# Fitting a minibinder to a bacterial VOC family protein

The surface this binder covers is built mostly from the beta strands of its target, a bacterial VOC family protein. Aromatic side chains, methionines and other nonpolar residues make up much of it, with charged groups among them and on the adjoining loops. The binder, 77 residues long, meets it mainly through its second helix and second strand.

Target sequence: MLASDVCPTRIDDSTSERKSHVNDSATTSFQLGQIGQIAVPVADIDRAVAFYRDTLGMQFLFQAPPGLGFFDCSGVRLMLDAAETPPSEKYSSVIYYKVSDINSAFDELSKRGVSFEKQPHLIAKMPDHELWMAFFRDPDGNLLALMSEVQ

Starting binder sequence: SEEERQDLLRQVADIMREYSEAQEANENPDEPKFVPFTLNKGGRTKTVELNLVIGSDEEARSHRRMIGWQLEQLALN

Predicted structure:
Amino acid sequence: MLASDVCPTRIDDSTSERKSHVNDSATTSFQLGQIGQIAVPVADIDRAVAFYRDTLGMQFLFQAPPGLGFFDCSGVRLMLDAAETPPSEKYSSVIYYKVSDINSAFDELSKRGVSFEKQPHLIAKMPDHELWMAFFRDPDGNLLALMSEVQ
Amino acid sequence: SEEERQDLLRQVADIMREYSEAQEANENPDEPKFVPFTLNKGGRTKTVELNLVIGSDEEARSHRRMIGWQLEQLALN
């Protein structure tokens, strides 16, 4: 139950909406498919696997040398990667995990030892929903978020 | 129409610029403060209220990216 409610979601709107003009007039439409795997850099694979498996409740698949840990998140594979330090790092992606009830998720994760700087807060009131978020970090400092769109 | 689409995207860019400026000018970044912004689509006004809340620099950047996407969806859909 908990593992299926905590999945990585990466926002990328460069796909279907942007292809509505010019370049499409003479060519076949192209679109990347579903995200198959996301890699998350970690310093200590055993510590990171424990956090994602036991604290976040994600479904662990297996661990493999040299320092890789694999999870399933609703069909998207998340790979924790301790094998190498990135040679040049300018940005890291923030993974937003959708939750149906952000206050309940916040409370449960807080009980499990996650340190949130702020309680879930309202980011925006859109005409047809409210956007709520709460940010935290894994043990390796990767920024993560809970997100919920409340009608 | 393409002209209408470009106008809407220009409005979104303007909103995002103003929102970022308001976030940077906010003296109390830890208290919720909602500022309204308006999008004009086909003669209709759509209003969004954006929270000026700023956390760490990474959180602030993430907030703006998510808001930008939400505004683009509102404009083009």

All structures and binding outcomes here are computed predictions, not laboratory measurements. Each trial makes one mutation in the best design so far and is compared with that design.

Trial 1. Mutating glutamate 72 to leucine, in the binder's second helix, increases predicted affinity. Neither side chain holds a steady contact with the target at this stage, so direct contacts do not explain the gain. Elsewhere, binder Glu58 settles against target Leu143, while binder Phe34 leaves target Lys125. Leu72 is kept.

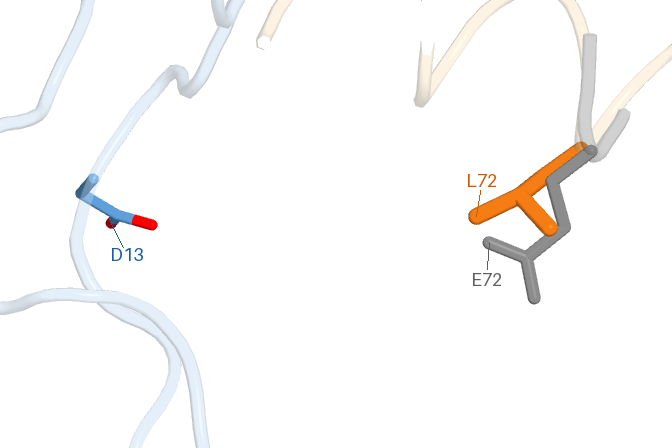
Glutamate 72 to leucine, with the old side chain in gray, the new one in orange and target residues, here Asp13, in blue. The close-ups each come from a single predicted structure, whose polar contacts are dashed; the text goes by what most predictions agree on, which may be fewer bonds.

Trial 2. Serine 20 to arginine, in the first helix, is predicted to stabilize the complex. The serine has no lasting target contact, whereas the longer arginine just reaches the target's Ala83 and Glu84. A positive charge near that glutamate may be what helps. Arg20 is carried forward.

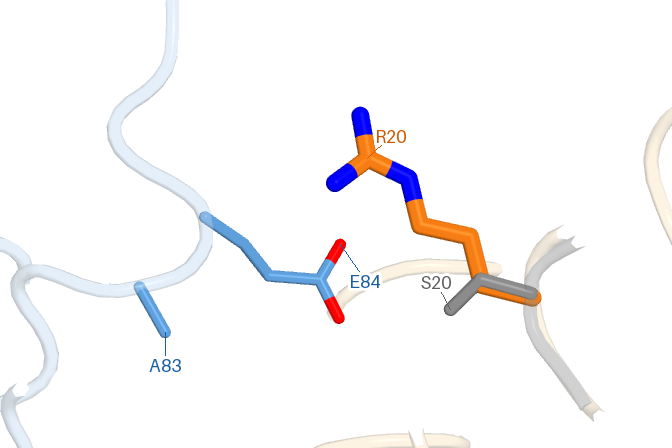
Serine 20 to arginine beside target Ala83 and Glu84, with the old binder laid onto the new pose.

Trial 3. Changing proline 32 to lysine, in a binder loop, leaves predicted affinity about the same. Neither residue engages the target. Elsewhere, binder Ile54 loses a backbone hydrogen bond to target Lys118, and binder Ser62 and Leu74 stop packing against target Tyr96 and Met126, respectively, at no apparent cost. Pro32 stays.

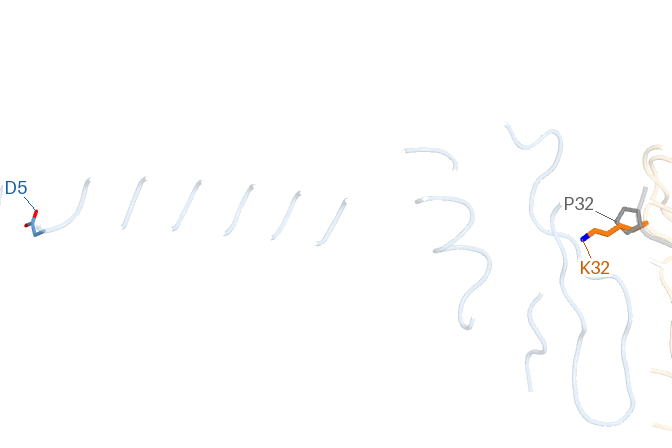
Proline 32 to lysine, shown with target Asp5.

Trial 4. Aspartate 30 to lysine, in the same loop, has a neutral predicted effect. The aspartate forms a salt bridge with target Lys118, and the lysine finds no steady partner. That bridge seems to be worth little, as is common for charge pairs exposed to water. The design retains Asp30.

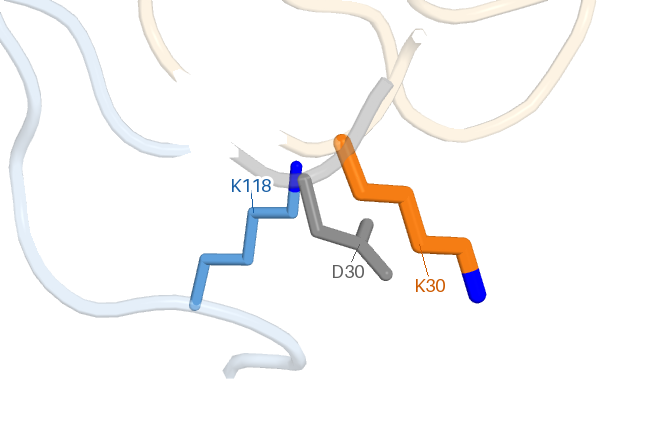
Aspartate 30 to lysine, shown with target Lys118.

Trial 5. With leucine 71 to isoleucine, in the second helix, predicted affinity falls. Both side chains only graze target Met126. The contacts lost elsewhere are those lost harmlessly in trial 3, so they make a poor explanation. Isoleucine branches next to the backbone and generally suits a helix less well, which could be the cause. Leu71 remains.

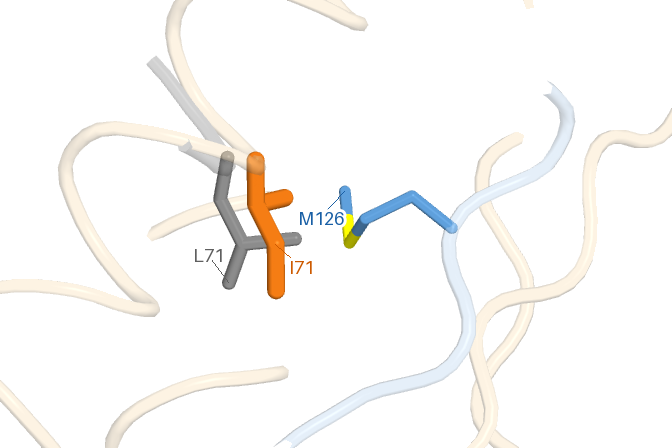
Leucine 71 to isoleucine, shown with target Met126.

Trial 6. Mutating leucine 71 to tryptophan decreases predicted affinity sharply. Leucine lightly touches target Met126, but the tryptophan variant cannot be placed reliably on the target, so its contacts are unknown. The large ring may not fit, and together with trial 5 this suggests a position sensitive to side-chain shape. The mutation is dropped.

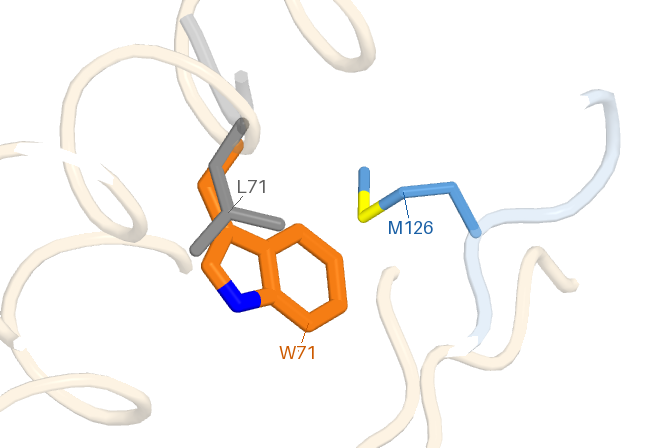
Leucine 71 to tryptophan, shown with target Met126.

Trial 7. For arginine 5 to tyrosine, in the first helix, the predicted effect is negative. Arginine brushes target Phe62, while tyrosine makes no consistent contact. The links from binder Ile54 to target Lys118 and from binder Ser62 to target Tyr96 also loosen, but they do so in trial 3 as well, leaving the cause unclear. Arg5 stays.

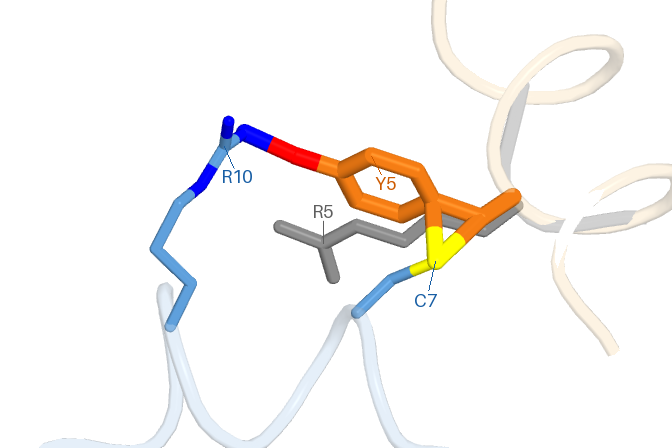
Arginine 5 to tyrosine with target Cys7 and Arg10, the old binder laid onto the new pose.

Trial 8. Arginine 20 to lysine makes no appreciable difference to predicted affinity. Lysine forms a salt bridge with target Glu84, which arginine only skims. Since the two fare alike and arginine outperforms serine, a long, positive side chain may matter more here than the exact pairing. Arg20 is retained.

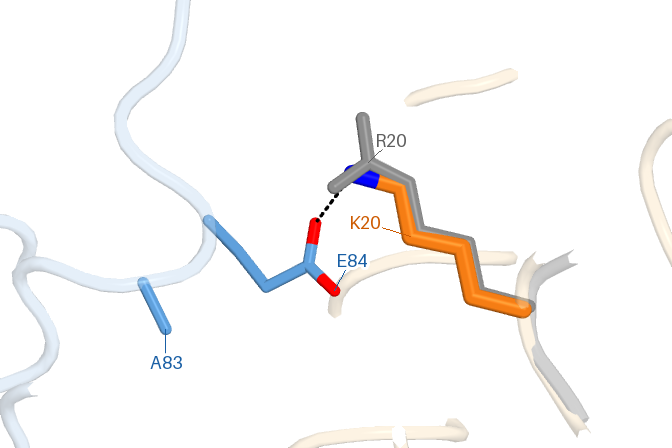
Arginine 20 to lysine, shown with target Ala83 and Glu84.

Trial 9. On changing serine 62 to alanine, in the second helix, predicted affinity rises. Alanine preserves the backbone hydrogen bond to target Tyr96 and the packing against that residue and Phe135, and it adds target Val94. A methyl group probably suits this nonpolar patch better than a hydroxyl does, and alanine also favors helices. Ala62 joins the design.

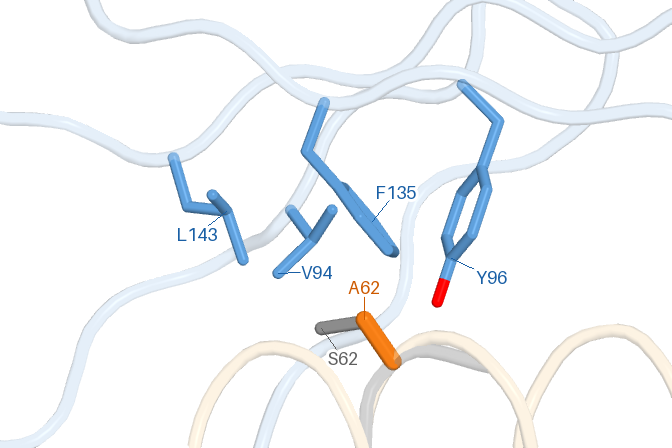
Serine 62 to alanine among target Val94, Tyr96, Phe135 and Leu143.

Trial 10. Histidine 63 to alanine, at the next position, has a positive predicted effect. Histidine hydrogen bonds to target His121 and lies against target Ile123, Met133 and Phe135, which alanine scarcely reaches. However, binder Ile54 now makes a backbone hydrogen bond to His121 and rests on Ile123, so removing the ring may let its loop settle closer. Binder Arg20 also gains a salt bridge with target Glu84, while binder Asp30, Met66 and Leu74 give up contacts. Ala63 is kept.

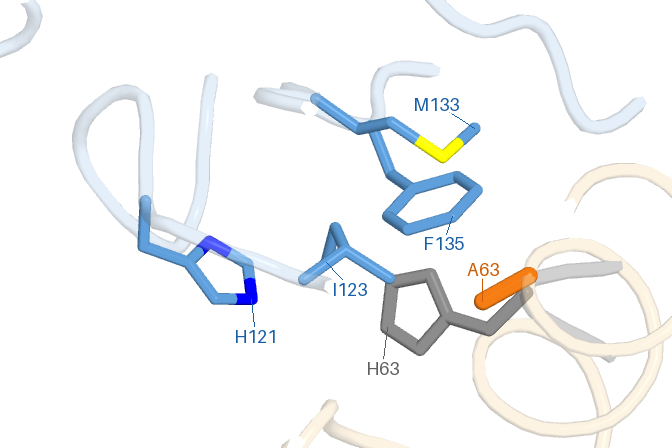
Histidine 63 to alanine among target His121, Ile123, Met133 and Phe135.

Trial 11. Arginine 5 to tyrosine, now in a binder carrying Ala62 and Ala63, leaves predicted affinity essentially level. Tyrosine makes glancing contact with target Phe62, as arginine does, and with target Gln63. Farther off, target Glu89 pairs with binder Arg61 but also comes near the like charge of binder Glu58. The contrast with trial 7 suggests that a mutation's effect depends on the design around it. Arg5 again stays.

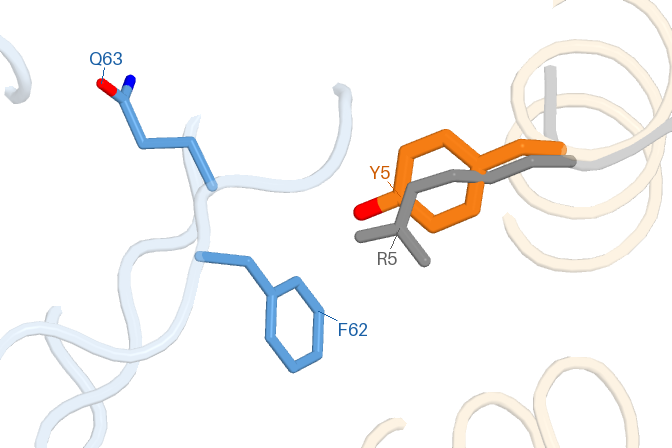
Arginine 5 to tyrosine, shown with target Phe62 and Gln63.

Trial 12. Trimming valine 53 to alanine, in the loop before the second helix, is predicted to be neutral. Either residue sits just within reach of target Lys118 and His121, so valine's extra methyl groups appear to add little. The mutation is not adopted.

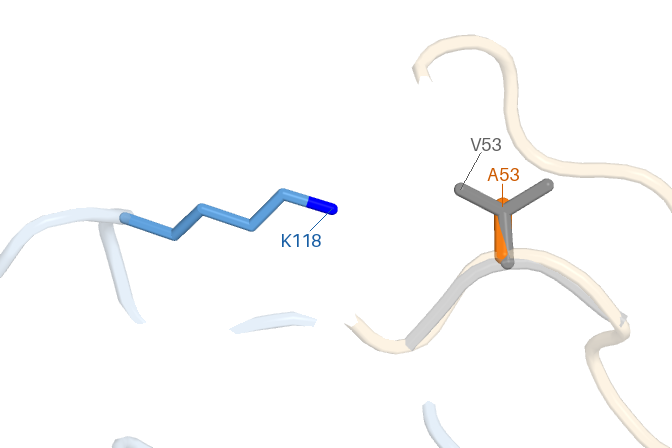
Valine 53 to alanine, shown with target Lys118.

Trial 13. With valine 48 to alanine, in the second strand, predicted affinity holds steady. Alanine still leans on target Met126, and binder Ala13 picks up a contact with target Pro65. The smaller side chain seems sufficient but brings no advantage, so Val48 remains.

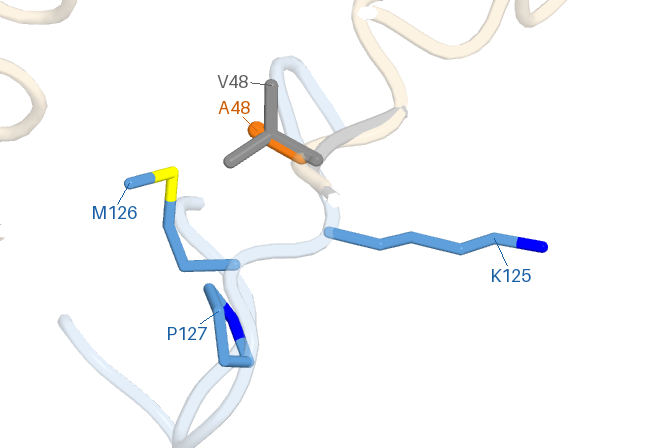
Valine 48 to alanine beside target Lys125, Met126 and Pro127.

Trial 14. Mutating arginine 65 to leucine, in the second helix, increases predicted affinity. Arginine lies across the target's Ala39, Met79 and Asp81, with a salt bridge to Asp81 and a hydrogen bond to the backbone of target Glu84. Leucine sits against Met79, Asp81 and Glu84, while binder Arg61 takes over the salt bridge and binder Ile54 reaches target Phe135. The gain may come from giving the methionine a nonpolar neighbor while the aspartate still has a partner. Leu65 is carried forward.

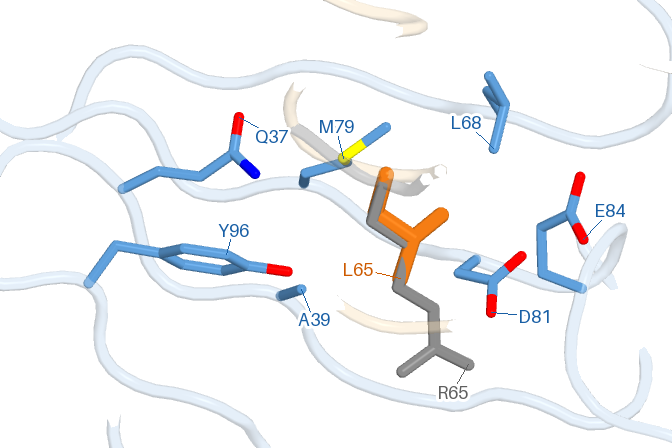
Arginine 65 to leucine, with target residues including Ala39, Met79, Asp81 and Glu84.

Trial 15. Glutamine 70 to glutamate, also in the second helix, is predicted to destabilize the complex. Glutamine hydrogen bonds to the target's His129 and Glu149. Glutamate keeps the bond to His129 and shifts its packing from target Leu131 to Met126, but it puts a negative charge beside Glu149. Trading a hydrogen bond for repulsion is the likely cost. Gln70 stays.

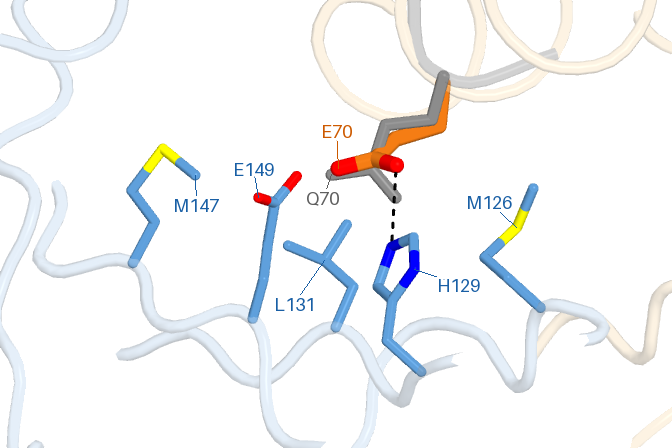
Glutamine 70 to glutamate among target Met126, His129, Leu131, Met147 and Glu149.

Trial 16. Changing glutamate 58 to methionine, early in the second helix, makes predicted affinity fall. Glutamate forms a salt bridge with target Arg137 and nestles against target Tyr91 and Leu143, whereas methionine only brushes Arg137 and Leu143. Binder Arg61 also loses its bridge to target Asp81, and binder Leu9 and Ile54 lose packing. The charge pair may therefore help position the whole helix. Glu58 is retained.

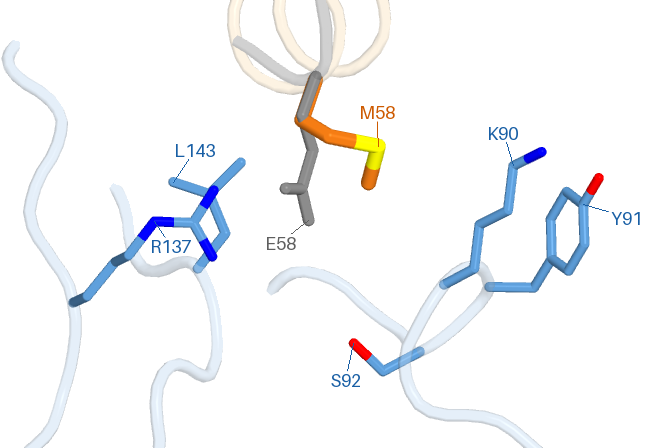
Glutamate 58 to methionine, with target residues including Tyr91, Arg137 and Leu143.

The best design overall is the one from trial 14, and its predicted affinity is far higher than that of the start. It combines serine 20 to arginine, serine 62 to alanine, histidine 63 to alanine, arginine 65 to leucine and glutamate 72 to leucine.

Final binder sequence: SEEERQDLLRQVADIMREYREAQEANENPDEPKFVPFTLNKGGRTKTVELNLVIGSDEEARAARLMIGWQLLQLALN

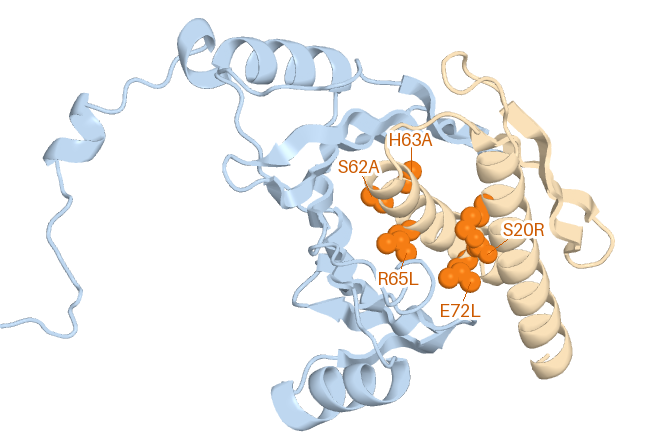
The whole final complex, with the target in pale blue, the binder in pale orange and the side chains that differ from the start as orange spheres.

Against this target, the predictions favor a second helix with a largely nonpolar face. They prefer alanine at binder positions 62 and 63, near target Phe135, and leucine at 65, against target Met79. Leucine is also preferred at 72, where in the final complex it meets target Ala64 and Phe70. Binder Met66, Ile67 and Trp69 extend this face, and binder Glu49 and Asn51 pair backbone to backbone with target Lys125 and Ile123, although no trial tests those positions.

The predictions also favor polar residues matched to their partners: glutamate at binder position 58 for target Arg137, a neutral amide at 70 for target His129 and Glu149, and arginine or lysine at 20, near target Glu84. Binder positions 30, 32, 48 and 53 tolerate the mutations tried. The changes they argue against are removing the charge at 58, placing an acid beside target Glu149, and replacing binder Leu71 with isoleucine or, above all, tryptophan.